# Changing a nanobody against an Acidimicrobiia glutaredoxin

The target was a glutaredoxin family protein from an Acidimicrobiia bacterium.

Target sequence: MMVDRPYVELITKDNCPLCESGADTLRRATSKFKIDIREIDIFDDDDIYDAYSTRVPVVLAPNGSVIDEGKLSQAKLTPALLRLKVSG

Starting nanobody, numbered sequentially: QWQLVESGGGLVQAGGSLRLSCTASGFIFSTDLMGWYRQTAGNEREWVAFIFNNGRTFYADSVKGRFTISRDNAKNTVYLQMNSLKPEDTAVYYCATTGVERGTVIIYWGQGTPVTVSS

Computed backbone of the complex, before any changes:
């Protein structure tokens, strides 16, 4: 299997209702465009925790840009996902 | 400063057509991806159609086959041809483009143009 599909990173944590709803929103957006989600728990990396622990959920492009954070929305996610799909 | 100005909205009967226009002007911002969103009362804005500067287009499932997005790069203008309109298409339509500032994706919005489709 080729694993070179475009991807985004979802910065998240356990016991976070906003993160759970954000993950649902992100899954709906990415499934339409065949974009992979790579989840990262804030407790797995000190630099991630320092940068994002109070901002979760956070969606990052592969280049590190923040696509959306907090209450995730299809409005902000979709154009960023399209850019990833077109550049791939 | 920058500006996105929409026009072409109005009242139309179901089955009818409208053509929206959006002209981008002002300082340098990214126009490589321009598009349309719409918003009904009490709901979040939802995307409708996007077009890249190379002509590649994307549509929401609810409008495929009925709406056509196009652009005139010389005029910095994007168009949305809306055919076979349904009452469910009633919304305020917003032109938008996106950029990246300080590592963060930003959406730049127009003022909106209302569209009402009567049954």
């Amino acid at each position: 299997m080729m694993v070179d599909r475009p991807y985004v990173e979802l910065i998240t944590k356990d016991n976070c209702p906003l993160c759970e709803s954000g993950a649902d929103t992100l899954r709906r957006a990415t499934s339409k465009f065949k974009i992979d989600i790579r989840e990262i728990d804030i407790f797995d990396d000190d630099d991630i925790y320092d940068a994002y622990s109070t901002r979760v959920p956070v969606v990052l492009a592969p280049n590190g840009s923040v696509i959306d954070e907090g209450k995730l929305s299809q409005a902000k996610l979709t154009p960023a996902l399209l850019r990833l799909k077109v550049s791939g | 400063q920058w500006q996105l100005v929409e026009s072409g909205g109005g009242l139309v009967q179901a089955g009818g057509s409208l053509r929206l226009s959006c002209t981008a002007s002002g300082f340098i911002f990214s126009t490589d991806l321009m598009g349309w969103y719409r918003q009904t009362a009490g709901n979040e804005r939802e995307w409708v159609a996007f077009i890249f500067n190379n002509g590649r287009t994307f549509y929401a499932d609810s409008v495929k086959g009925r709406f056509t997005i196009s652009r005139d790069n010389a005029k910095n203008t994007v168009y949305l041809q809306m055919n076979s309109l349904k009452p469910e298409d009633t919304a305020v339509y917003y032109c938008a483009t996106t950029g990246v500032e300080r590592g963060t994706v930003i959406i730049y919005w127009g003022q909106g143009t209302p569209v009402t489709v009567s049954s």

Every structure and binding outcome here was a computed prediction, not a measurement.

## Round 1

Isoleucine in place of Thr104 and threonine in place of Ile107, both in the binder's CDR3, were predicted to be a large setback. Position 104 only grazed target Val66 either way. Ile107 had rested against target Lys76, and the smaller, polar threonine lost that contact, probably the costlier change. Binder Val105 gained target Ala80 but lost its backbone hydrogen bond to Lys76.

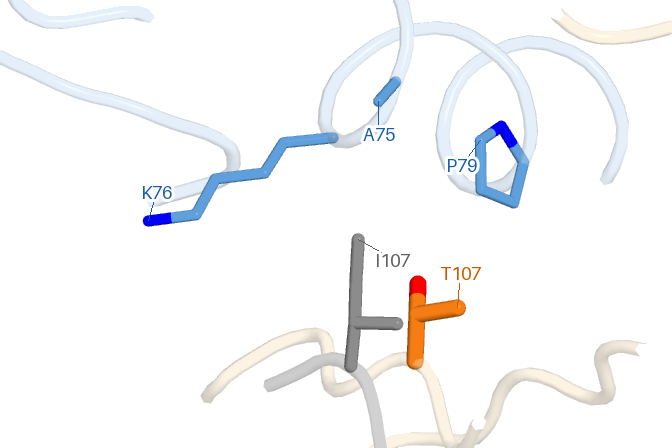
Threonine in place of Ile107 near target Lys76 and Pro79, with the old side chain gray, the new one orange and target residues blue. Throughout, dashed lines are the polar contacts of just the one model drawn; the description keeps to bonds found in a majority of the models.

## Round 2

Glutamine in place of Phe52, tyrosine in place of Phe58 and glutamate in place of Val105 gave much weaker predicted binding than the parent sequence. In CDR2, position 52 lost target Leu82 and Arg83, and position 58 lost Val86. Glu105 formed a salt bridge with target Arg83, but binder Asp32 lost its own, and the backbone bond from 105 to target Val66 disappeared.

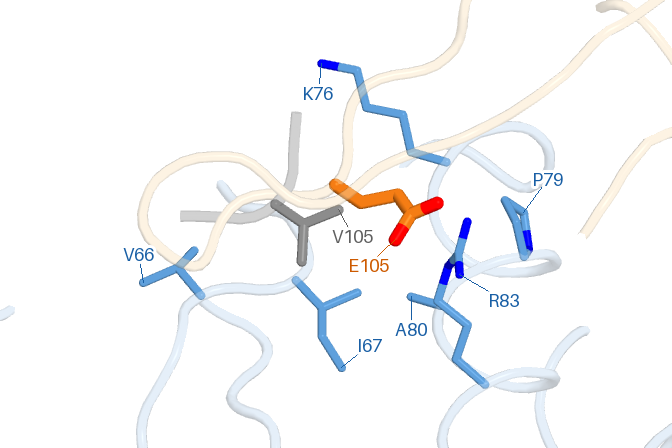
Glutamate in place of Val105, with target Val66, Ala80 and Arg83.

## Round 3

For this binder, leucine in place of Phe58 and isoleucine in place of Thr104 severely hindered modelled binding. Phe58 had covered target Leu82 and Val86, but the variant could not be placed reliably, leaving no contacts to explain the result.

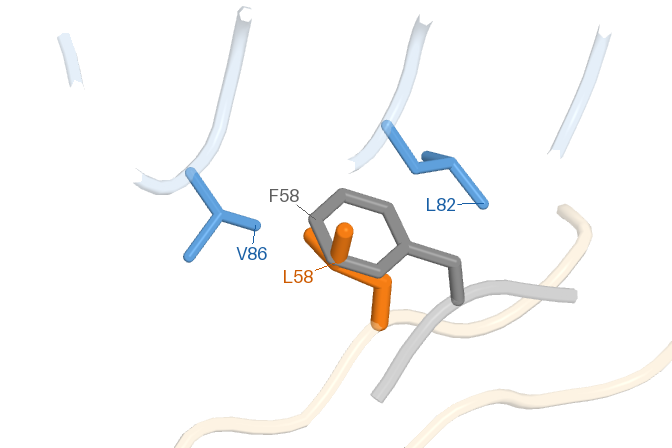
Leucine in place of Phe58, with target Leu82 and Val86.

## Round 4

Arginine in place of Gly103 and tyrosine in place of Val105 were a predicted improvement. Both CDR3 positions kept their backbone bonds to target Val66. Arg103 added contact with target Ser65 and a hydrogen bond to the Asn63 backbone. Tyr105 lost the bond to target Lys76 but reached beyond Ile67 to Ala61, Ser65 and Ala80, its ring spanning strand and helix. Either change could have helped, and both entered the parent sequence.

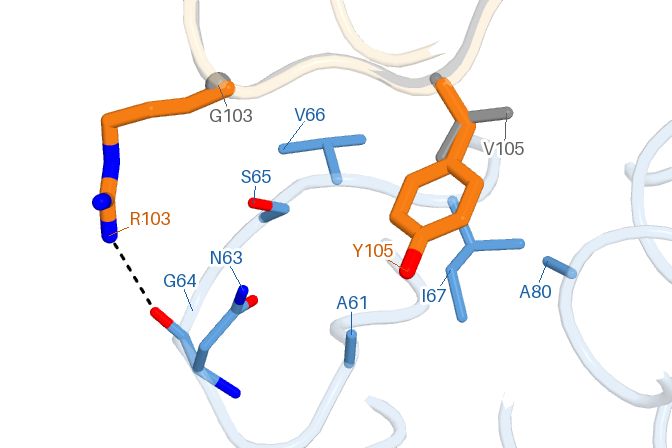
Tyrosine in place of Val105 and arginine in place of Gly103, with target Asn63, Ser65 and Ala80.

## Round 5

Proline in place of Phe50 and leucine in place of Phe58 were computed to bind more weakly than the parent sequence. Pro50 kept target Leu82 but lost Pro79, while Leu58 gave up Lys85 and Val86 and scarcely reached Leu82. Binder framework residue Tyr37 also shifted from target Ala75 to Pro79. The smaller side chains apparently covered the helix less well.

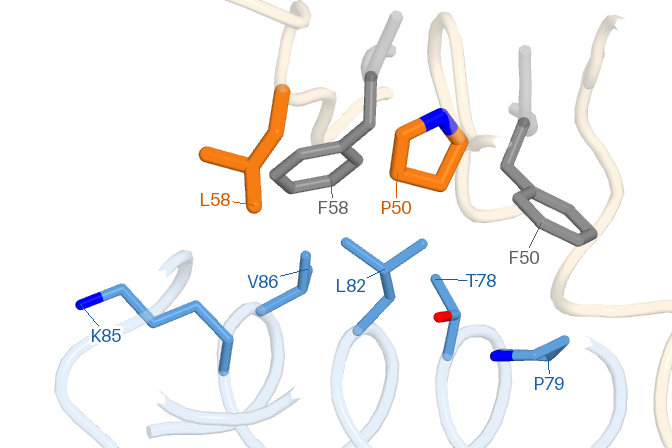
Leucine in place of Phe58 and proline in place of Phe50, with target Pro79, Leu82 and Val86.

## Round 6

Leucine in place of Thr98 and tryptophan in place of Tyr105 helped predicted binding. In CDR3, Leu98 kept target Pro79 and traded hydrogen bonds to Arg83 for packing against Ala80 and Arg83. Trp105 extended to target Val66, Arg83 and Leu84 and added hydrogen bonds with Ser65 and Lys76. Greater nonpolar burial plausibly explained the pair's gain, and both were carried forward.

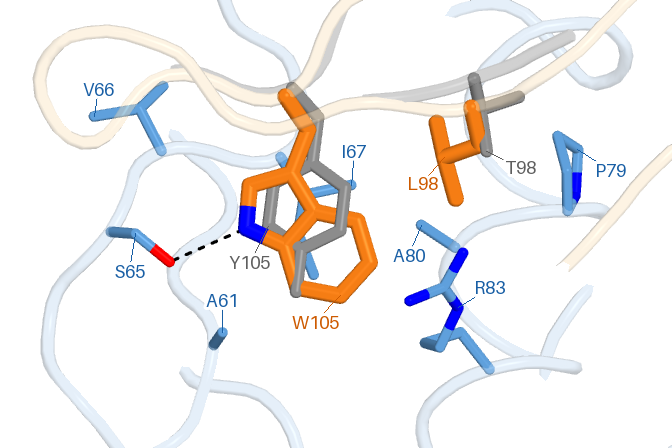
Tryptophan in place of Tyr105 and leucine in place of Thr98, with target Ser65, Pro79 and Arg83.

## Round 7

Methionine in place of Arg56 and tyrosine in place of Ile106 were a predicted setback. Met56 in CDR2 kept target Val86 and removed a positive charge near Lys85, while position 106 still only brushed target Lys76. These contacts did not explain the loss.

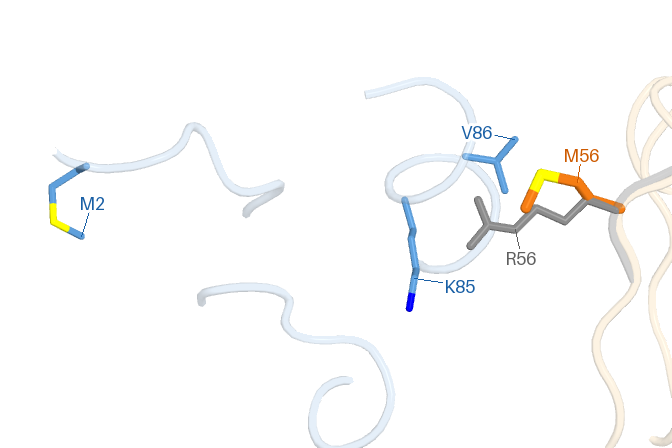
Methionine in place of Arg56, with target Lys85 and Val86.

## Round 8

With isoleucine in place of Phe52, valine in place of Leu98 and tyrosine in place of Trp105, modelled binding fell far below the parent sequence. Each side chain shrank: 52 lost target Leu82 and Arg83, 98 lost Ala80, and 105 lost Arg83, Leu84 and its hydrogen bonds to Ser65 and Lys76. Thinner coverage of the helix was a plausible cause.

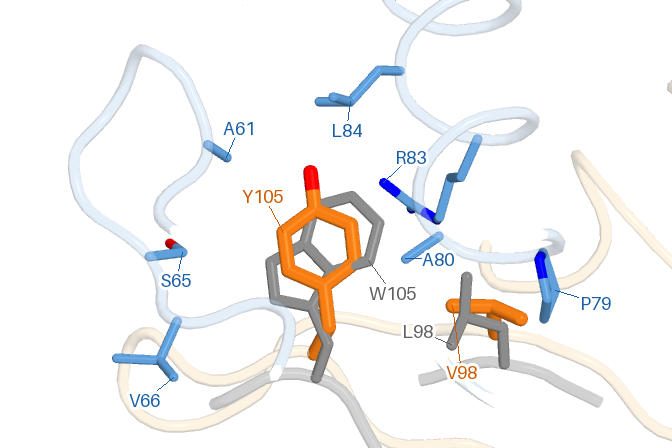
Tyrosine in place of Trp105 and valine in place of Leu98, with target Ala80, Arg83 and Leu84.

## Round 9

For this binder, isoleucine in place of Arg56 and aspartate in place of Trp105 greatly hindered predicted binding. Ile56 still met target Val86. Asp105 retained its backbone bonds but packed only against target Ile67, suggesting that a short, charged side chain was a poor cover for this largely nonpolar patch.

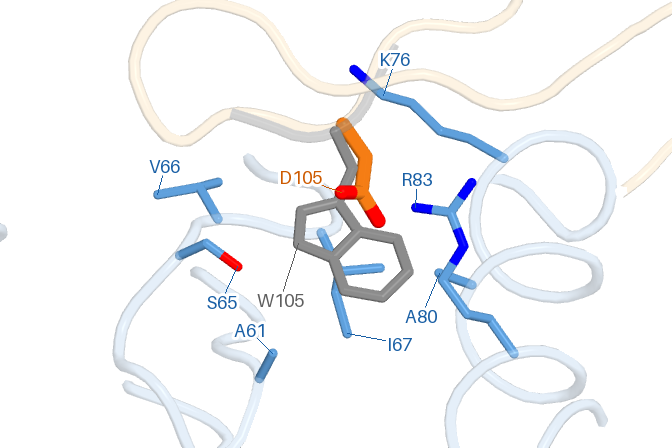
Aspartate in place of Trp105, with target Ala61, Ile67 and Ala80.

## Round 10

Leucine in place of Phe52 and isoleucine in place of Arg56 were computed to be a setback. Leu52 held target Val86 but lost Leu82 and Arg83, and Ile56 hardly reached Val86. Hydrophobicity alone seemed insufficient at 52 without the ring's reach.

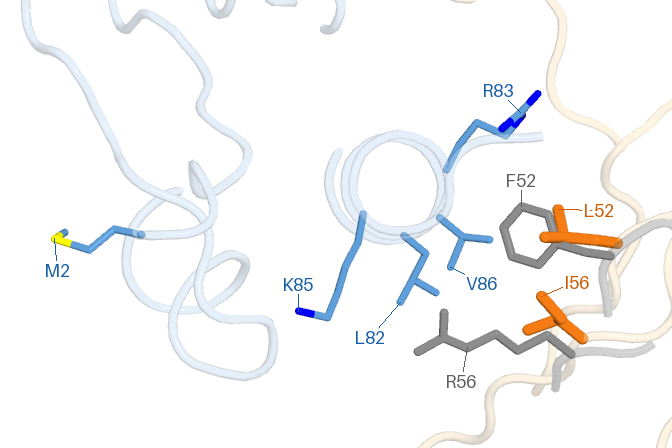
Leucine in place of Phe52 and isoleucine in place of Arg56, with target Leu82, Arg83 and Val86.

## Round 11

Leucine in place of Phe52 and tyrosine in place of Phe58 gave weaker predicted binding than the parent sequence. Leu52 again retained only target Val86, which binder Tyr58 and Arg56 both lost. Keeping a ring at 58 did not preserve its packing, though the hydroxyl's own effect was not isolated.

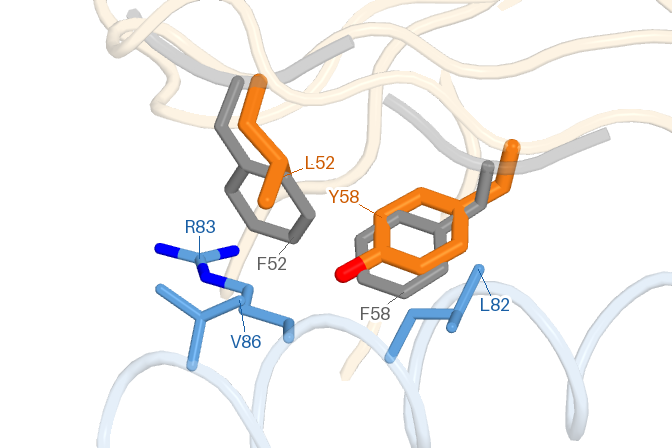
Tyrosine in place of Phe58 and leucine in place of Phe52, with target Leu82, Arg83 and Val86.

## Round 12

Tyrosine in place of Phe50, glycine in place of Arg103 and leucine in place of Ile107 hindered modelled binding. Tyr50 still lay against target Pro79 and Leu82, and Leu107 against target Lys76. Gly103 lost target Asn63 and Ser65, but subtler differences in fit at 50 or 107 could equally have mattered.

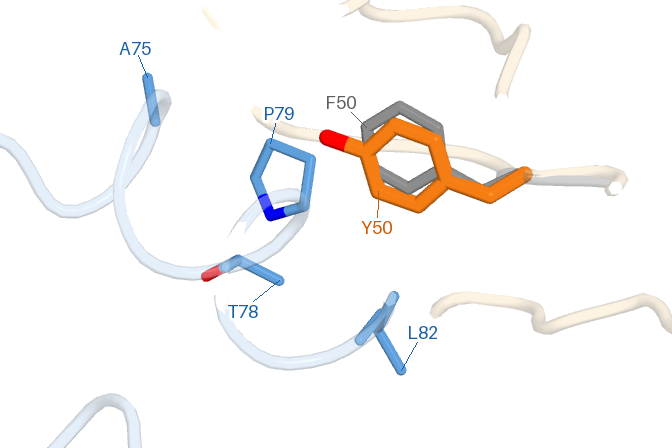
Tyrosine in place of Phe50, with target Pro79 and Leu82.

## Round 13

Threonine in place of Trp105 and tyrosine in place of Ile107 were predicted to be a major setback. Thr105 added a hydrogen bond to the target's Val66 backbone, but its packing shrank to Ile67. Tyr107 gained target Pro79 and bonds to the Ile67 and Lys76 backbones. The new hydrogen bonds apparently could not replace the ring at 105.

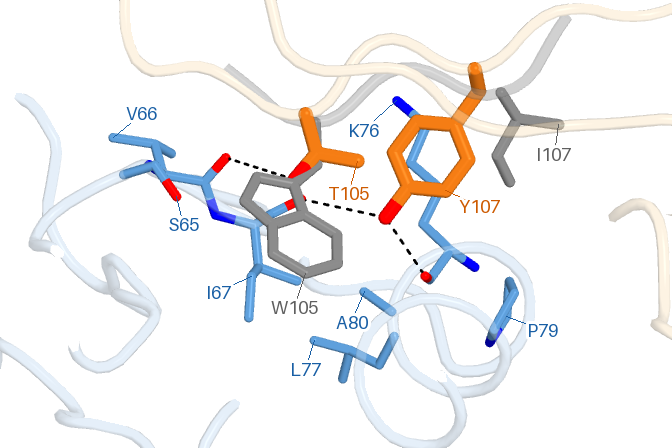
Threonine in place of Trp105 and tyrosine in place of Ile107, with target Val66, Ile67 and Lys76.

## Round 14

Methionine in place of Phe52 and alanine in place of Ile106 left computed binding much weaker than in the parent sequence. Flexible Met52 kept target Val86 but lost Leu82 and Arg83. Position 106 stayed at the fringe of target Lys76, so the contacts pointed toward 52, although alanine might also have altered the loop.

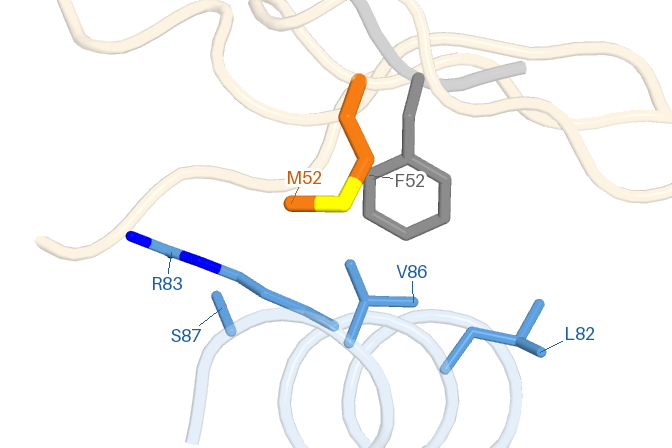
Methionine in place of Phe52, with target Leu82, Arg83 and Val86.

## Round 15

For this binder, valine in place of Leu98 and aspartate in place of Trp105 sharply reduced predicted binding. Val98 lost target Ala80 while gaining a backbone bond to Arg83. Asp105 kept only its backbone bond to target Val66, presumably leaving the patch between strand and helix uncovered.

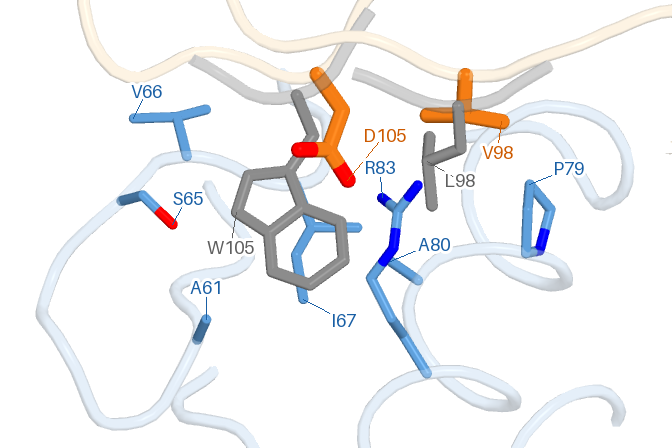
Aspartate in place of Trp105 and valine in place of Leu98, with target Val66, Ala80 and Arg83.

## Round 16

Aspartate in place of Leu98 and tyrosine in place of Ile106 were a predicted step back. Asp98 formed a salt bridge with target Arg83 but lost Ala80, and binder Trp105 lost target Ala61 and Leu84. Tyr106 made no lasting contact. The charge pair seemingly did not repay the lost packing.

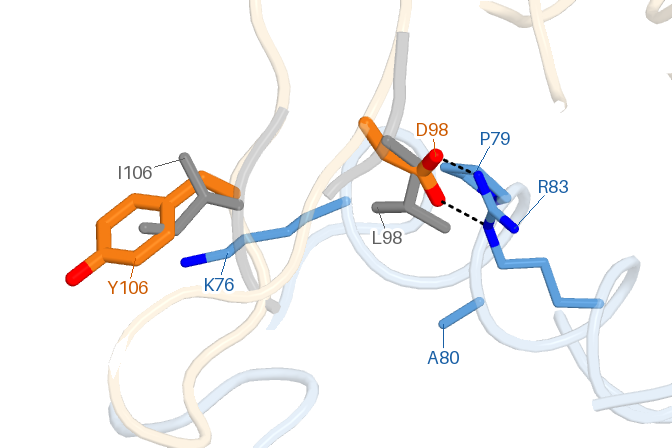
Aspartate in place of Leu98 and tyrosine in place of Ile106, with target Lys76, Ala80 and Arg83.

## Round 17

Leucine in place of Phe52 and threonine in place of Arg56 were modelled as weaker than the parent sequence. Leu52 once more lost target Leu82 and Arg83. Thr56 removed the like charge near target Lys85 but only skimmed Val86, so lost packing probably outweighed any electrostatic relief.

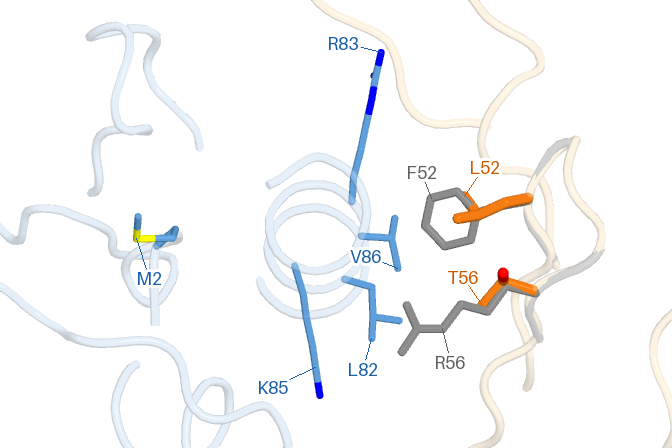
Leucine in place of Phe52 and threonine in place of Arg56, with target Leu82, Lys85 and Val86.

## Round 18

Isoleucine in place of Thr31, glycine in place of Arg103 and tyrosine in place of Trp105 helped predicted binding, and all entered the parent sequence. Position 31 in CDR1 had no stable target contact before or after. Gly103 lost target Asn63 and Ser65. Tyr105 lost target Arg83 and Leu84 but still covered Ala61, Ser65, Ile67 and Ala80, and the backbone pairing with Val66 survived. The contacts did not explain the gain.

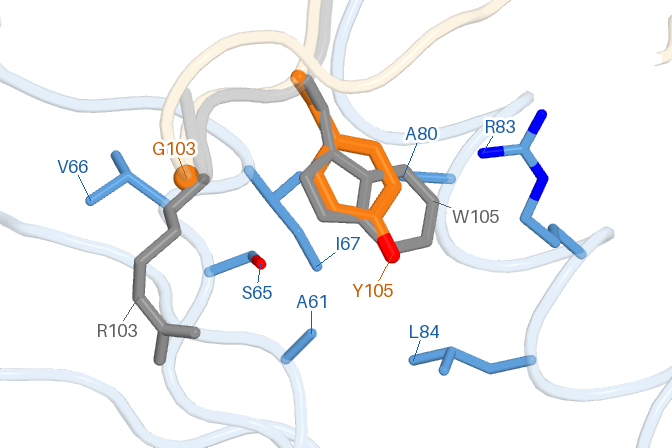
Tyrosine in place of Trp105 and glycine in place of Arg103, with target Ser65, Val66 and Ala80.

## Round 19

Aspartate in place of Leu98 and isoleucine in place of Val100 were a computed setback. Asp98 exchanged packing against target Pro79, Ala80 and Arg83 for a salt bridge to Arg83, while Ile100 merely grazed target Ser65. This again suggested that nonpolar bulk suited 98 better than charge.

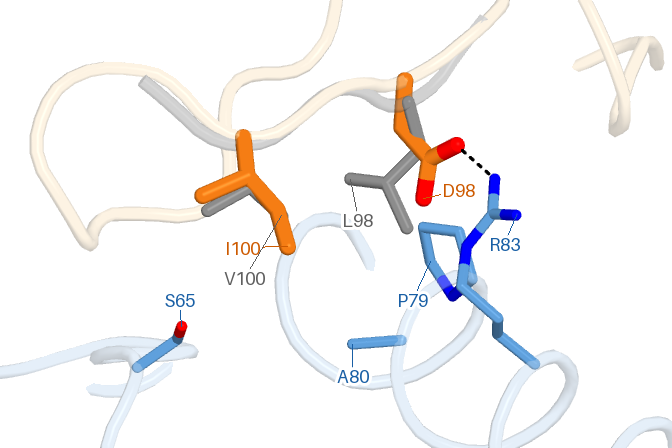
Aspartate in place of Leu98 and isoleucine in place of Val100, with target Ser65, Pro79 and Arg83.

## What the predictions favored

The best design came from round 18 and was predicted to bind far better than the start, with a confidently modelled interface. It carried isoleucine in place of Thr31, leucine in place of Thr98 and tyrosine in place of Val105.

Final sequence: QWQLVESGGGLVQAGGSLRLSCTASGFIFSIDLMGWYRQTAGNEREWVAFIFNNGRTFYADSVKGRFTISRDNAKNTVYLQMNSLKPEDTAVYYCATLGVERGTYIIYWGQGTPVTVSS

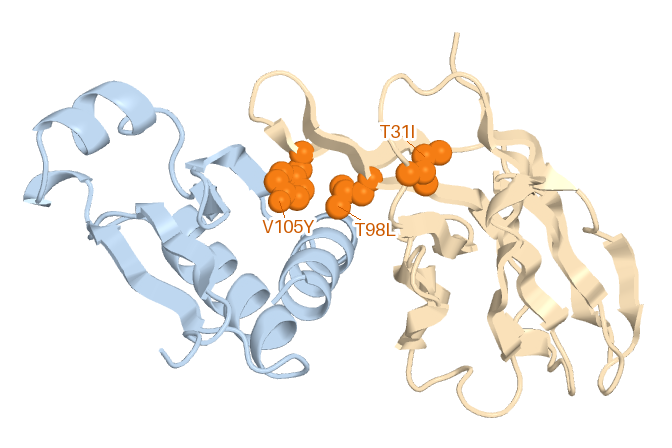
The final complex, with the target pale blue, the binder pale orange and side chains that differ from the start as orange spheres.

The predictions favored broad nonpolar coverage of the target helix from Pro79 to Val86, supplied by binder Phe50, Phe52, Phe58 and Leu98. Around these, binder Asp32 paired with target Arg83, while binder Tyr37, Trp47 and Ile107 met target Ala75, Thr78 and Lys76, respectively.

At the target strand, they favored backbone pairing from binder positions 103 and 105 to Val66. Glycine sufficed at 103, while 105 did best with tyrosine or tryptophan reaching across to the helix. The role of binder Ile31 remained unexplained.

Because changes always came in groups, these preferences were inferences. The predictions disfavored designs that removed the CDR2 rings, replaced binder Arg56, put small polar or acidic residues at 105, or traded packing at 98 for a salt bridge.